# Redesigning a nanobody against a hemerythrin-like protein

The target is a hemerythrin-like domain-containing protein from Alphaproteobacteria.

Target sequence: MPCIILLLQTQHSRLFEAAQTLTHAAGAGSETWPGDLYAFRHLLIRHDRMERDVFQRLDVSTDDGLSRVFDDVLASQPGLDASAVAAAARRMSRIIEVHADAQETDLFPDLIESYRDSLRHQLGDHYARIPADQIELGEPAGA

Starting nanobody, numbered sequentially along the chain: QVQLVESGGGLVQPGRSLRLSCAASGYISTIYYAAWYRQAPGKQRELVASIRFAGRTEYADSVKGRFTISRDNGKNTVYLQMNSLKPEDTAVYYCNVGSNSYWGQGTQVTVSS

All structures and outcomes here are computed predictions, not measurements.

## CDR1 and its neighbouring loops

Q: The binder's Ile28 and Ser29 graze target Val98, Ser29 also brushes target His99 and Ala102, and binder Ser99 hydrogen-bonds to target Asp106. Do Ile28→Val, Ser29→Asp and Ser99→Gln together improve or worsen binding?

A: They are predicted to worsen it, so the starting nanobody remains the working design. No reliable complex emerges, and this round cannot separate the three effects.

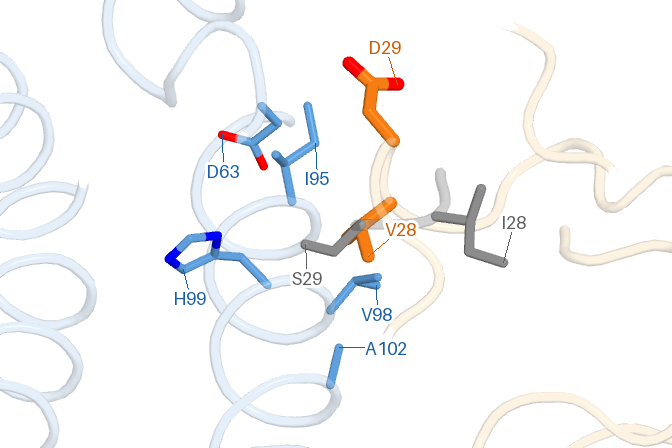
Ser29→Asp and Ile28→Val overlaid on the earlier pose near target Asp63, Val98 and His99, with old side chains gray, new ones orange and target residues blue. These views use one predicted model apiece and draw its polar contacts as dashes; some don't hold up in repeat predictions, and the text doesn't count them.

Q: Binder Thr30 lightly touches target Asp63 and Ala102. Could Thr30→Gly boost binding?

A: Yes, predicted binding rises, and the substitution joins the working design. Glycine makes no steady contact itself, but binder Tyr27 gains packing against target Val69 and His99, plus a hydrogen bond to the latter. Glycine's flexible backbone may let CDR1 settle more closely.

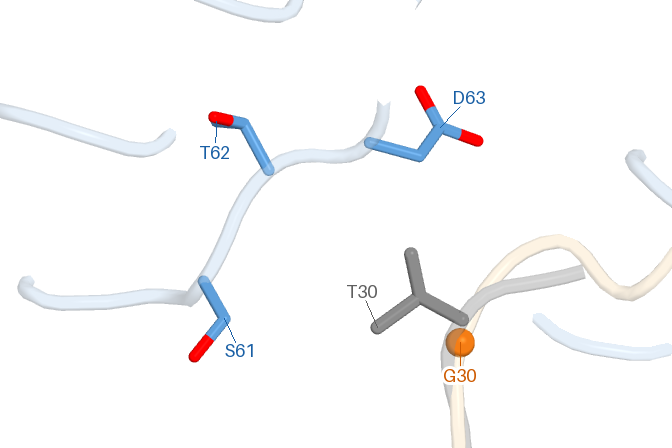
Thr30→Gly beside target Ser61, Thr62 and Asp63.

Q: Binder Tyr32 nestles among target Val60, Ala102, Gln103, Asp106 and Leu107. After Tyr32→Phe, does the nanobody bind more or less tightly?

A: Far less tightly, the prediction suggests, and its placement becomes uncertain. Phenylalanine lacks only the hydroxyl, so that group appears important, perhaps for the hydrogen bond to target Gln103 seen in the starting complex.

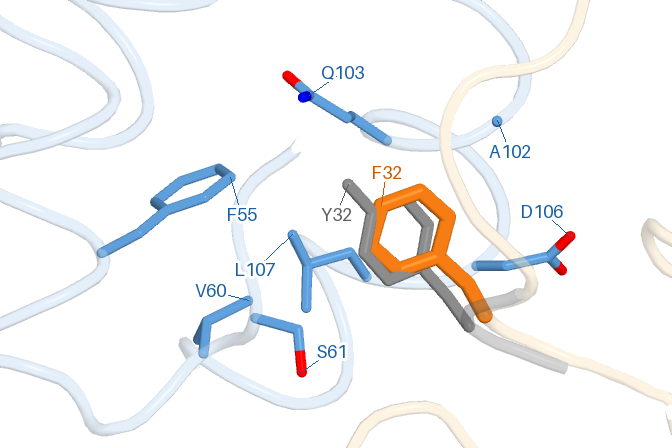
Tyr32→Phe overlaid on the earlier pose among target Val60, Gln103 and Leu107.

Q: Binder Tyr33 rests on target Asp106, and binder Phe53 on target Val60, Leu107, Asp110 and Leu111. What is the expected affinity change for Tyr33→Asn with Phe53→Met?

A: A large predicted decrease, with no dependable binding geometry. Removing both aromatic rings may cost packing, though neither substitution can be blamed alone.

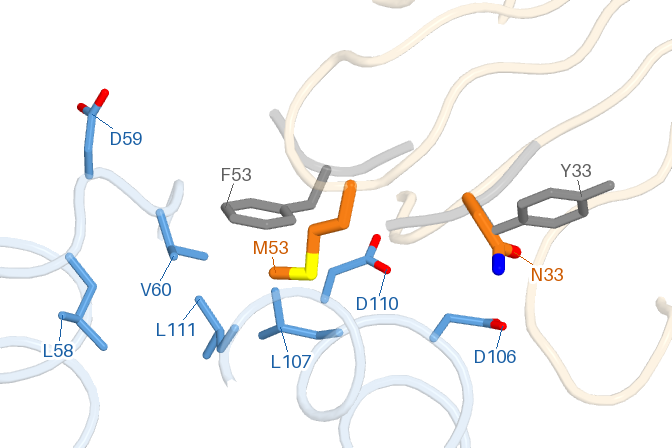
Phe53→Met and Tyr33→Asn overlaid on the earlier pose near target Val60, Asp106 and Asp110.

Q: Binder Tyr33 leans on target Asp106, while binder Tyr102 skims target Val98. Do Tyr33→Pro and Tyr102→Phe improve or worsen binding?

A: They worsen modelled binding greatly, leaving no trustworthy complex. Proline removes an aromatic ring and constrains the backbone, a plausible cause that this pairing does not isolate.

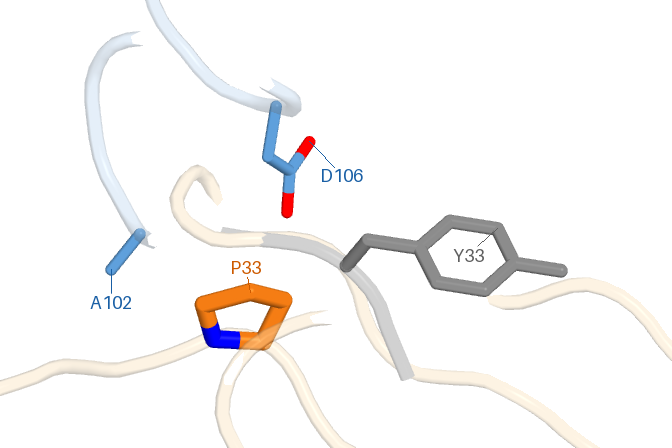
Tyr33→Pro beside target Ala102 and Asp106.

Q: Binder Tyr27 hydrogen-bonds to target Asp63 and His99 and lies against Val69, Ile95, Val98 and His99. Binder Ser29 now hydrogen-bonds to target His99 and Gln103, and binder Tyr33 meets target Asp106. Could Tyr27→Phe, Ser29→Tyr and Tyr33→Trp boost binding?

A: No, computed binding falls sharply, and the nanobody cannot be placed with confidence. Lost hydrogen bonds or crowding by the larger rings could be responsible.

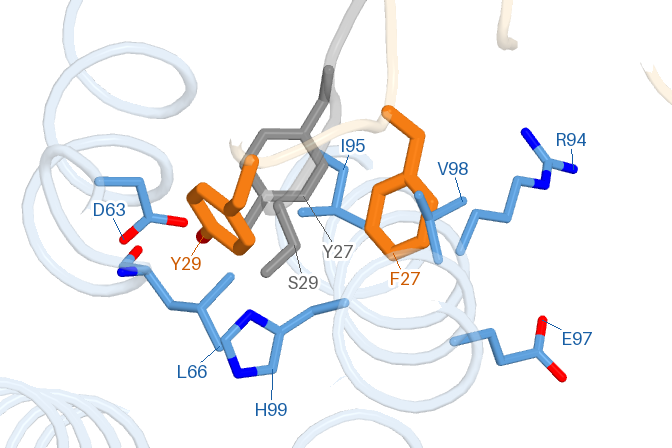
Tyr27→Phe and Ser29→Tyr overlaid on the earlier pose near target Asp63, Ile95, Val98 and His99.

## Around target Asp63, Asp106 and Asp110

Q: Binder Phe53 covers target Val60, Leu107, Asp110 and Leu111, and binder Gly98 just reaches target Asp106. After Phe53→Ser and Gly98→His, does the nanobody bind more or less tightly?

A: More tightly, by prediction, and both enter the working design. Ser53 hydrogen-bonds to target Asp110, including through the backbone, and His98 sits against target Ala102. Binder Gly30 gains a backbone hydrogen bond to target Asp63 and binder Tyr32 reaches target Phe55, although binder Ser29 stops packing against target His99. A small hydrogen-bond donor plausibly suits the acidic Asp110, but the gain belongs to the pair.

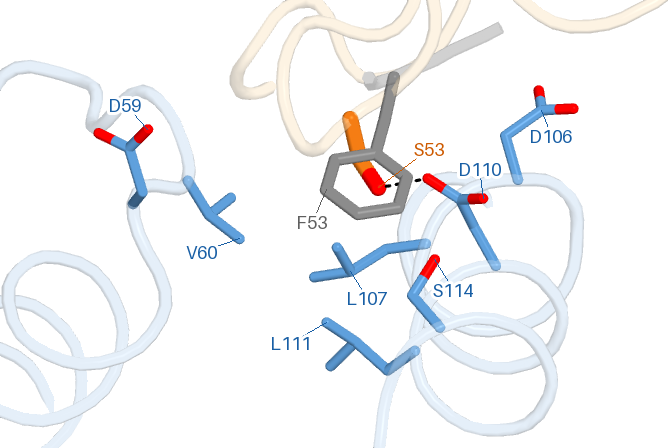
Phe53→Ser among target Val60, Leu107, Asp110 and Leu111.

Q: Binder Ser29 now only brushes target Asp63, Val98, His99 and Ala102. What is the expected affinity change for Ser29→Asp alone?

A: A large computed decrease. There is no reliable structure to inspect, but the new carboxylate would sit near target Asp63, so repulsion is a reasonable guess.

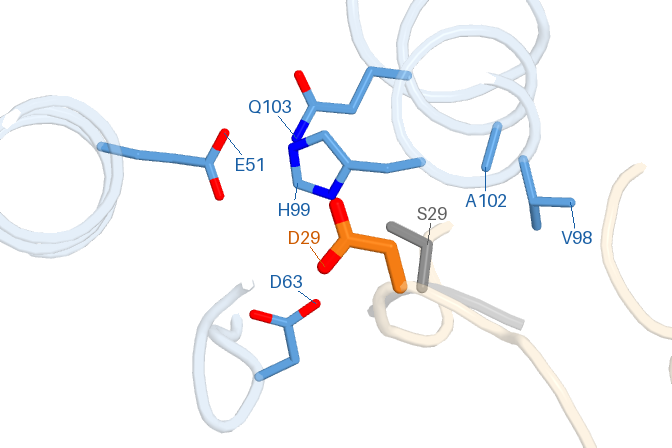
Ser29→Asp overlaid on the earlier pose near target Glu51, Asp63, His99 and Gln103.

Q: The ring of binder Tyr33 lies against target Asp106. Does Tyr33→Thr improve or worsen binding?

A: It worsens predicted binding. Threonine hydrogen-bonds to target Asp106 and touches Asp110, yet binder Tyr27, Gly30 and Tyr32 lose their respective contacts with target Val69, Asp63 and Phe55. The local gains seem to be outweighed by a poorer fit along CDR1.

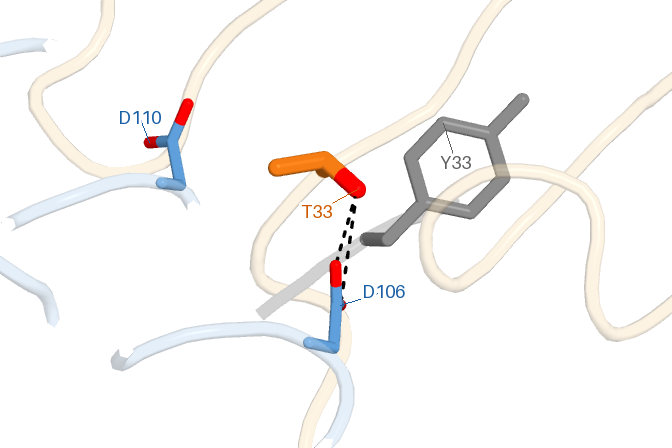
Tyr33→Thr beside target Asp106 and Asp110.

Q: Binder Ser29 sits loosely by target Asp63, Val98, His99 and Ala102, and binder Ala54 grazes target Asp59. Could Ser29→Asp with Ala54→Leu boost binding?

A: No, binding is expected to drop steeply, and no convincing complex forms. Ser29→Asp does similar harm alone, so this round says little about the leucine.

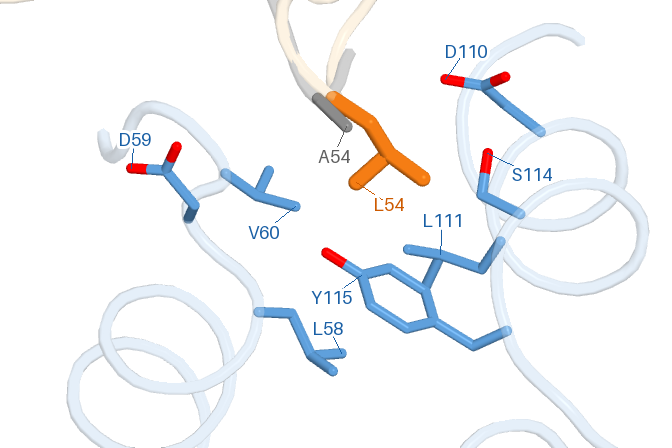
Ala54→Leu overlaid on the earlier pose near target Leu58, Asp59, Leu111 and Tyr115.

Q: Binder Ser99 makes backbone and side-chain hydrogen bonds with target Asp106. After Ser99→Tyr, does the nanobody bind more or less tightly?

A: Less tightly, as modelled. Tyrosine rests against target Asp106 but keeps neither hydrogen bond, and packing alone apparently cannot replace them.

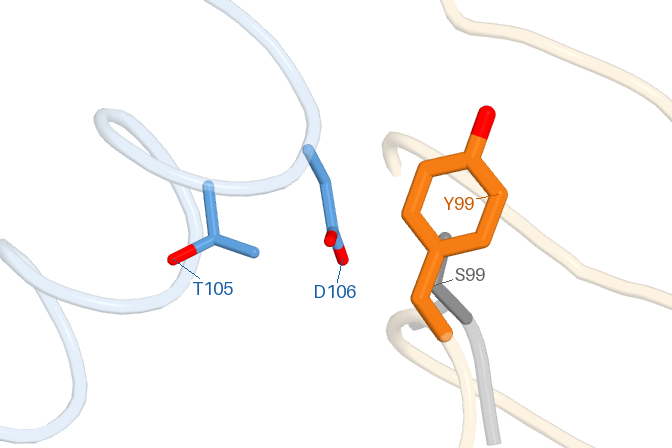
Ser99→Tyr beside target Thr105 and Asp106.

Q: Binder Ile31 has no lasting contact with the target. What is the expected affinity change for Ile31→His?

A: A large predicted decrease. Histidine makes no steady contact either, but binder Arg52 loses its salt bridge to target Asp110. Isoleucine may support the shape of the loops, though the contacts do not show how.

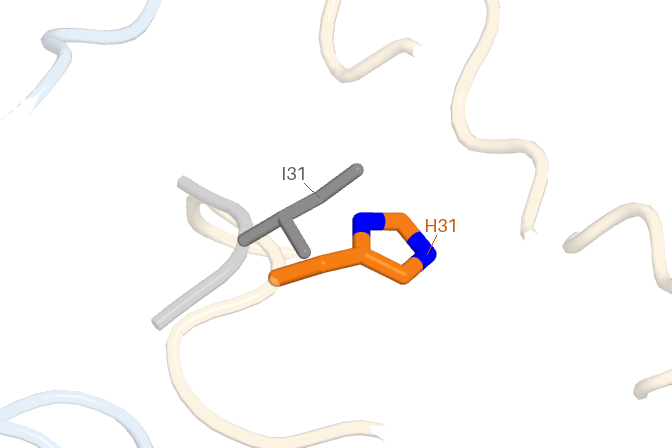
Ile31→His, with no target residue close enough to draw.

## The flanks and centre of the interface

Q: Binder Tyr27 lies along target Val69, Ile95 and Val98 and hydrogen-bonds to His99. Binder Ser29 skims target Asp63, Val98, His99 and Ala102, and binder Ser53 hydrogen-bonds to target Asp110. Do Tyr27→Trp, Ser29→Asp and Ser53→Trp improve or worsen binding?

A: They worsen computed binding severely, leaving the docking uncertain. Ser29→Asp could account for this by itself, so any cost of the bulky tryptophans stays hidden.

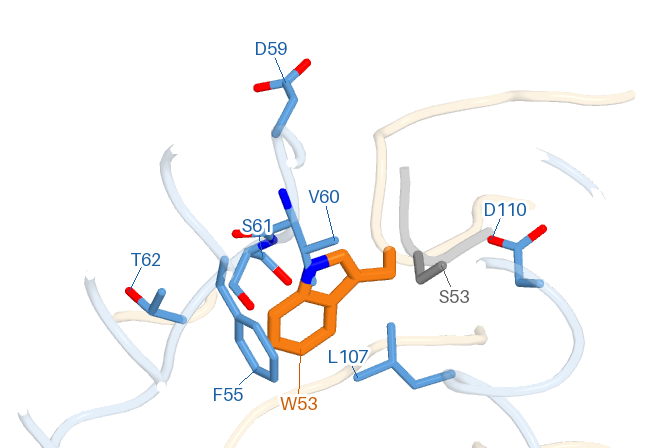
Ser53→Trp overlaid on the earlier pose near target Phe55, Val60, Leu107 and Asp110.

Q: Binder Tyr27 contacts target Val69, Ile95, Val98 and His99, binder Ala54 just reaches target Asp59, and binder Ser99 hydrogen-bonds to target Asp106. Could Tyr27→Arg, Ala54→Leu and Ser99→Lys boost binding?

A: Yes, predicted binding rises greatly, and the working design takes all three. Arg27 forms salt bridges with target Asp64 and Asp72. Lys99 lies against target Thr105 and Asp106 and keeps the backbone hydrogen bond that tyrosine loses here. Leu54 only brushes a patch including target Leu58, Leu111 and Tyr115, while binder Asn100 gains a hydrogen bond to target Asp101. Added positive charge probably suits this acidic surface, though no single substitution can claim the gain.

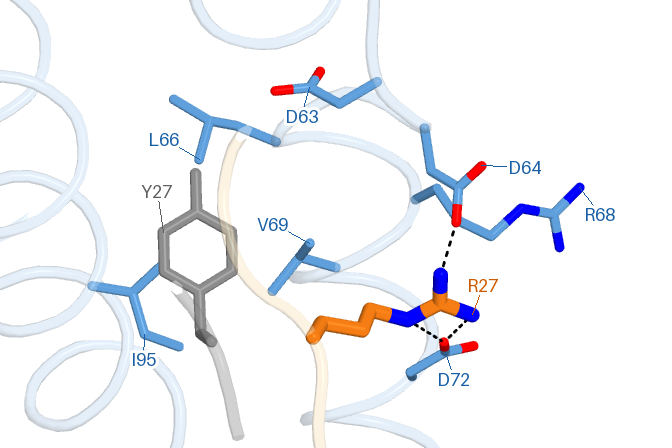
Tyr27→Arg near target Asp64, Val69 and Asp72.

Q: Binder Ile28 grazes target Asp63, binder Tyr33 presses on target Asp106, and binder Tyr102 brushes target Val98. After Ile28→Phe, Tyr33→Pro and Tyr102→Leu, does the nanobody bind more or less tightly?

A: Far less tightly in the prediction, with no credible complex. Proline is again a suspect, but both rounds containing it also alter binder Tyr102.

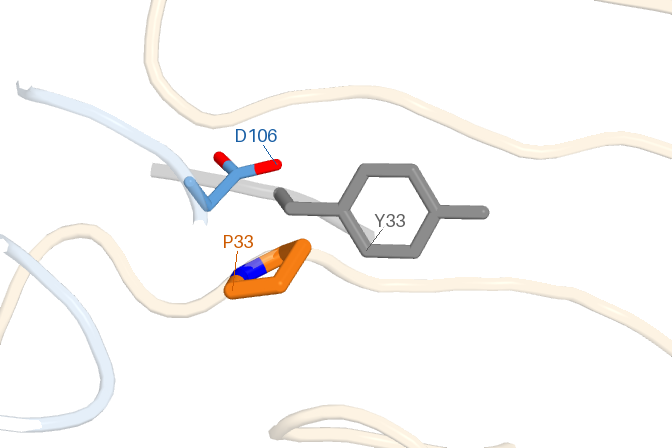
Tyr33→Pro beside target Asp106.

Q: With binder Tyr33 resting on target Asp106, what is the expected affinity change for Tyr33→Asp?

A: A large modelled decrease. The new aspartate sits close to target Asp106, and the like charges probably repel. Binder Tyr32 loses packing against target Phe55, Val60 and Asp106. Binder Ser53 and Leu54 gain packing against target Asp110 and Leu111 respectively, apparently too little to compensate.

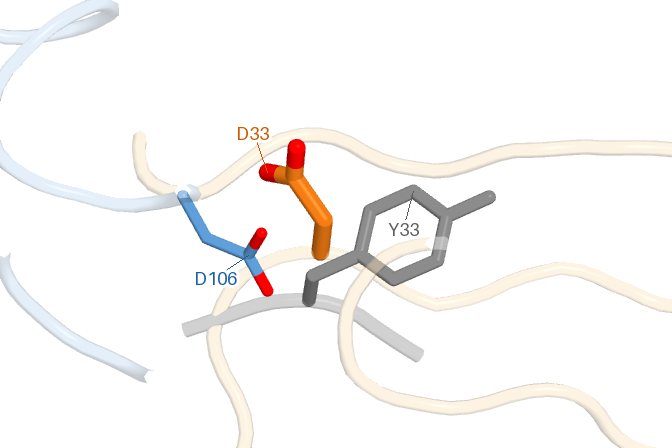
Tyr33→Asp beside target Asp106.

Q: Given that same contact between binder Tyr33 and target Asp106, does Tyr33→His improve or worsen binding?

A: Neither; predicted binding looks about level, and the working design keeps tyrosine. Histidine also lies against target Asp106, suggesting that another flat, polar ring can do the same job.

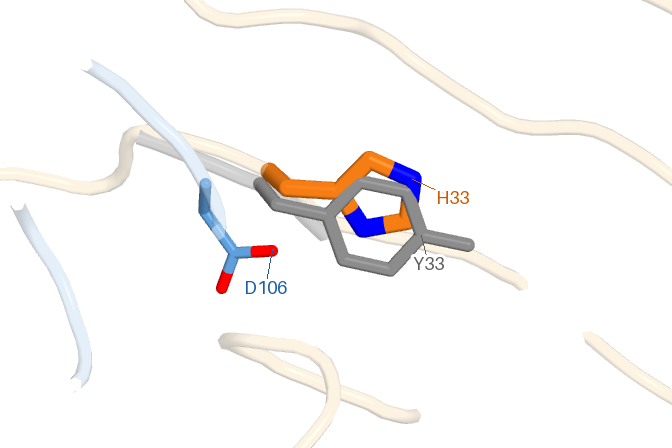
Tyr33→His beside target Asp106.

## The whole interface

The best design overall carries Tyr27→Arg, Thr30→Gly, Phe53→Ser, Ala54→Leu, Gly98→His and Ser99→Lys. Its interface is confidently modelled, and it is predicted to bind far better than the starting nanobody.

Final sequence: QVQLVESGGGLVQPGRSLRLSCAASGRISGIYYAAWYRQAPGKQRELVASIRSLGRTEYADSVKGRFTISRDNGKNTVYLQMNSLKPEDTAVYYCNVHKNSYWGQGTQVTVSS

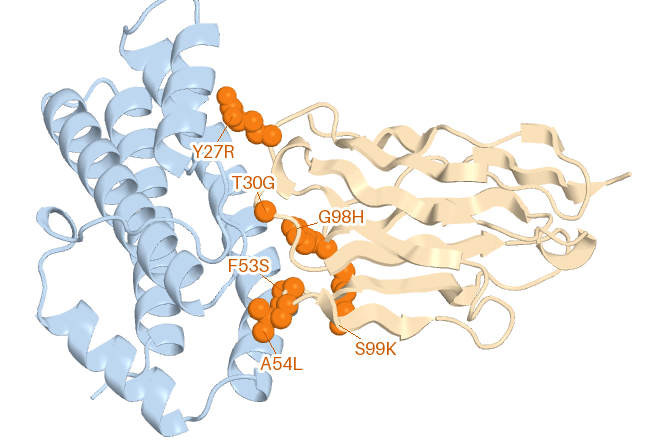
The whole final complex, with the target pale blue, the binder pale orange and side chains that differ from the start as orange spheres.

The predictions favor a binder that meets this acidic surface with positive charges and hydrogen-bond donors, arranged around a well-packed tyrosine. That residue, binder Tyr32, sits among target Phe55, Val60 and Leu107 and hydrogen-bonds to Gln103. On either side, binder Arg27 pairs with target Asp64 and Asp72, and binder Arg52 with target Asp110 and Glu113.

At target Asp106, they favor tyrosine or histidine at binder position 33, and a residue at 99 that preserves the backbone hydrogen bond, as serine and lysine do. Within CDR1, they favor a small, neutral serine at 29, flexible glycine at 30 and hydrophobic isoleucine at 31. Binder Ser53 supplies hydrogen bonds to target Asp110, and binder His98 packs against target Ala102 and Asp106. Like Arg27, Leu54 and Lys99, however, these two are supported only in combination.

The predictions argue against aspartate at binder positions 29 and 33, threonine at 33, histidine at 31, tyrosine at 99, and removing the hydroxyl of Tyr32. Proline at 33 also looks risky, though it never appears alone.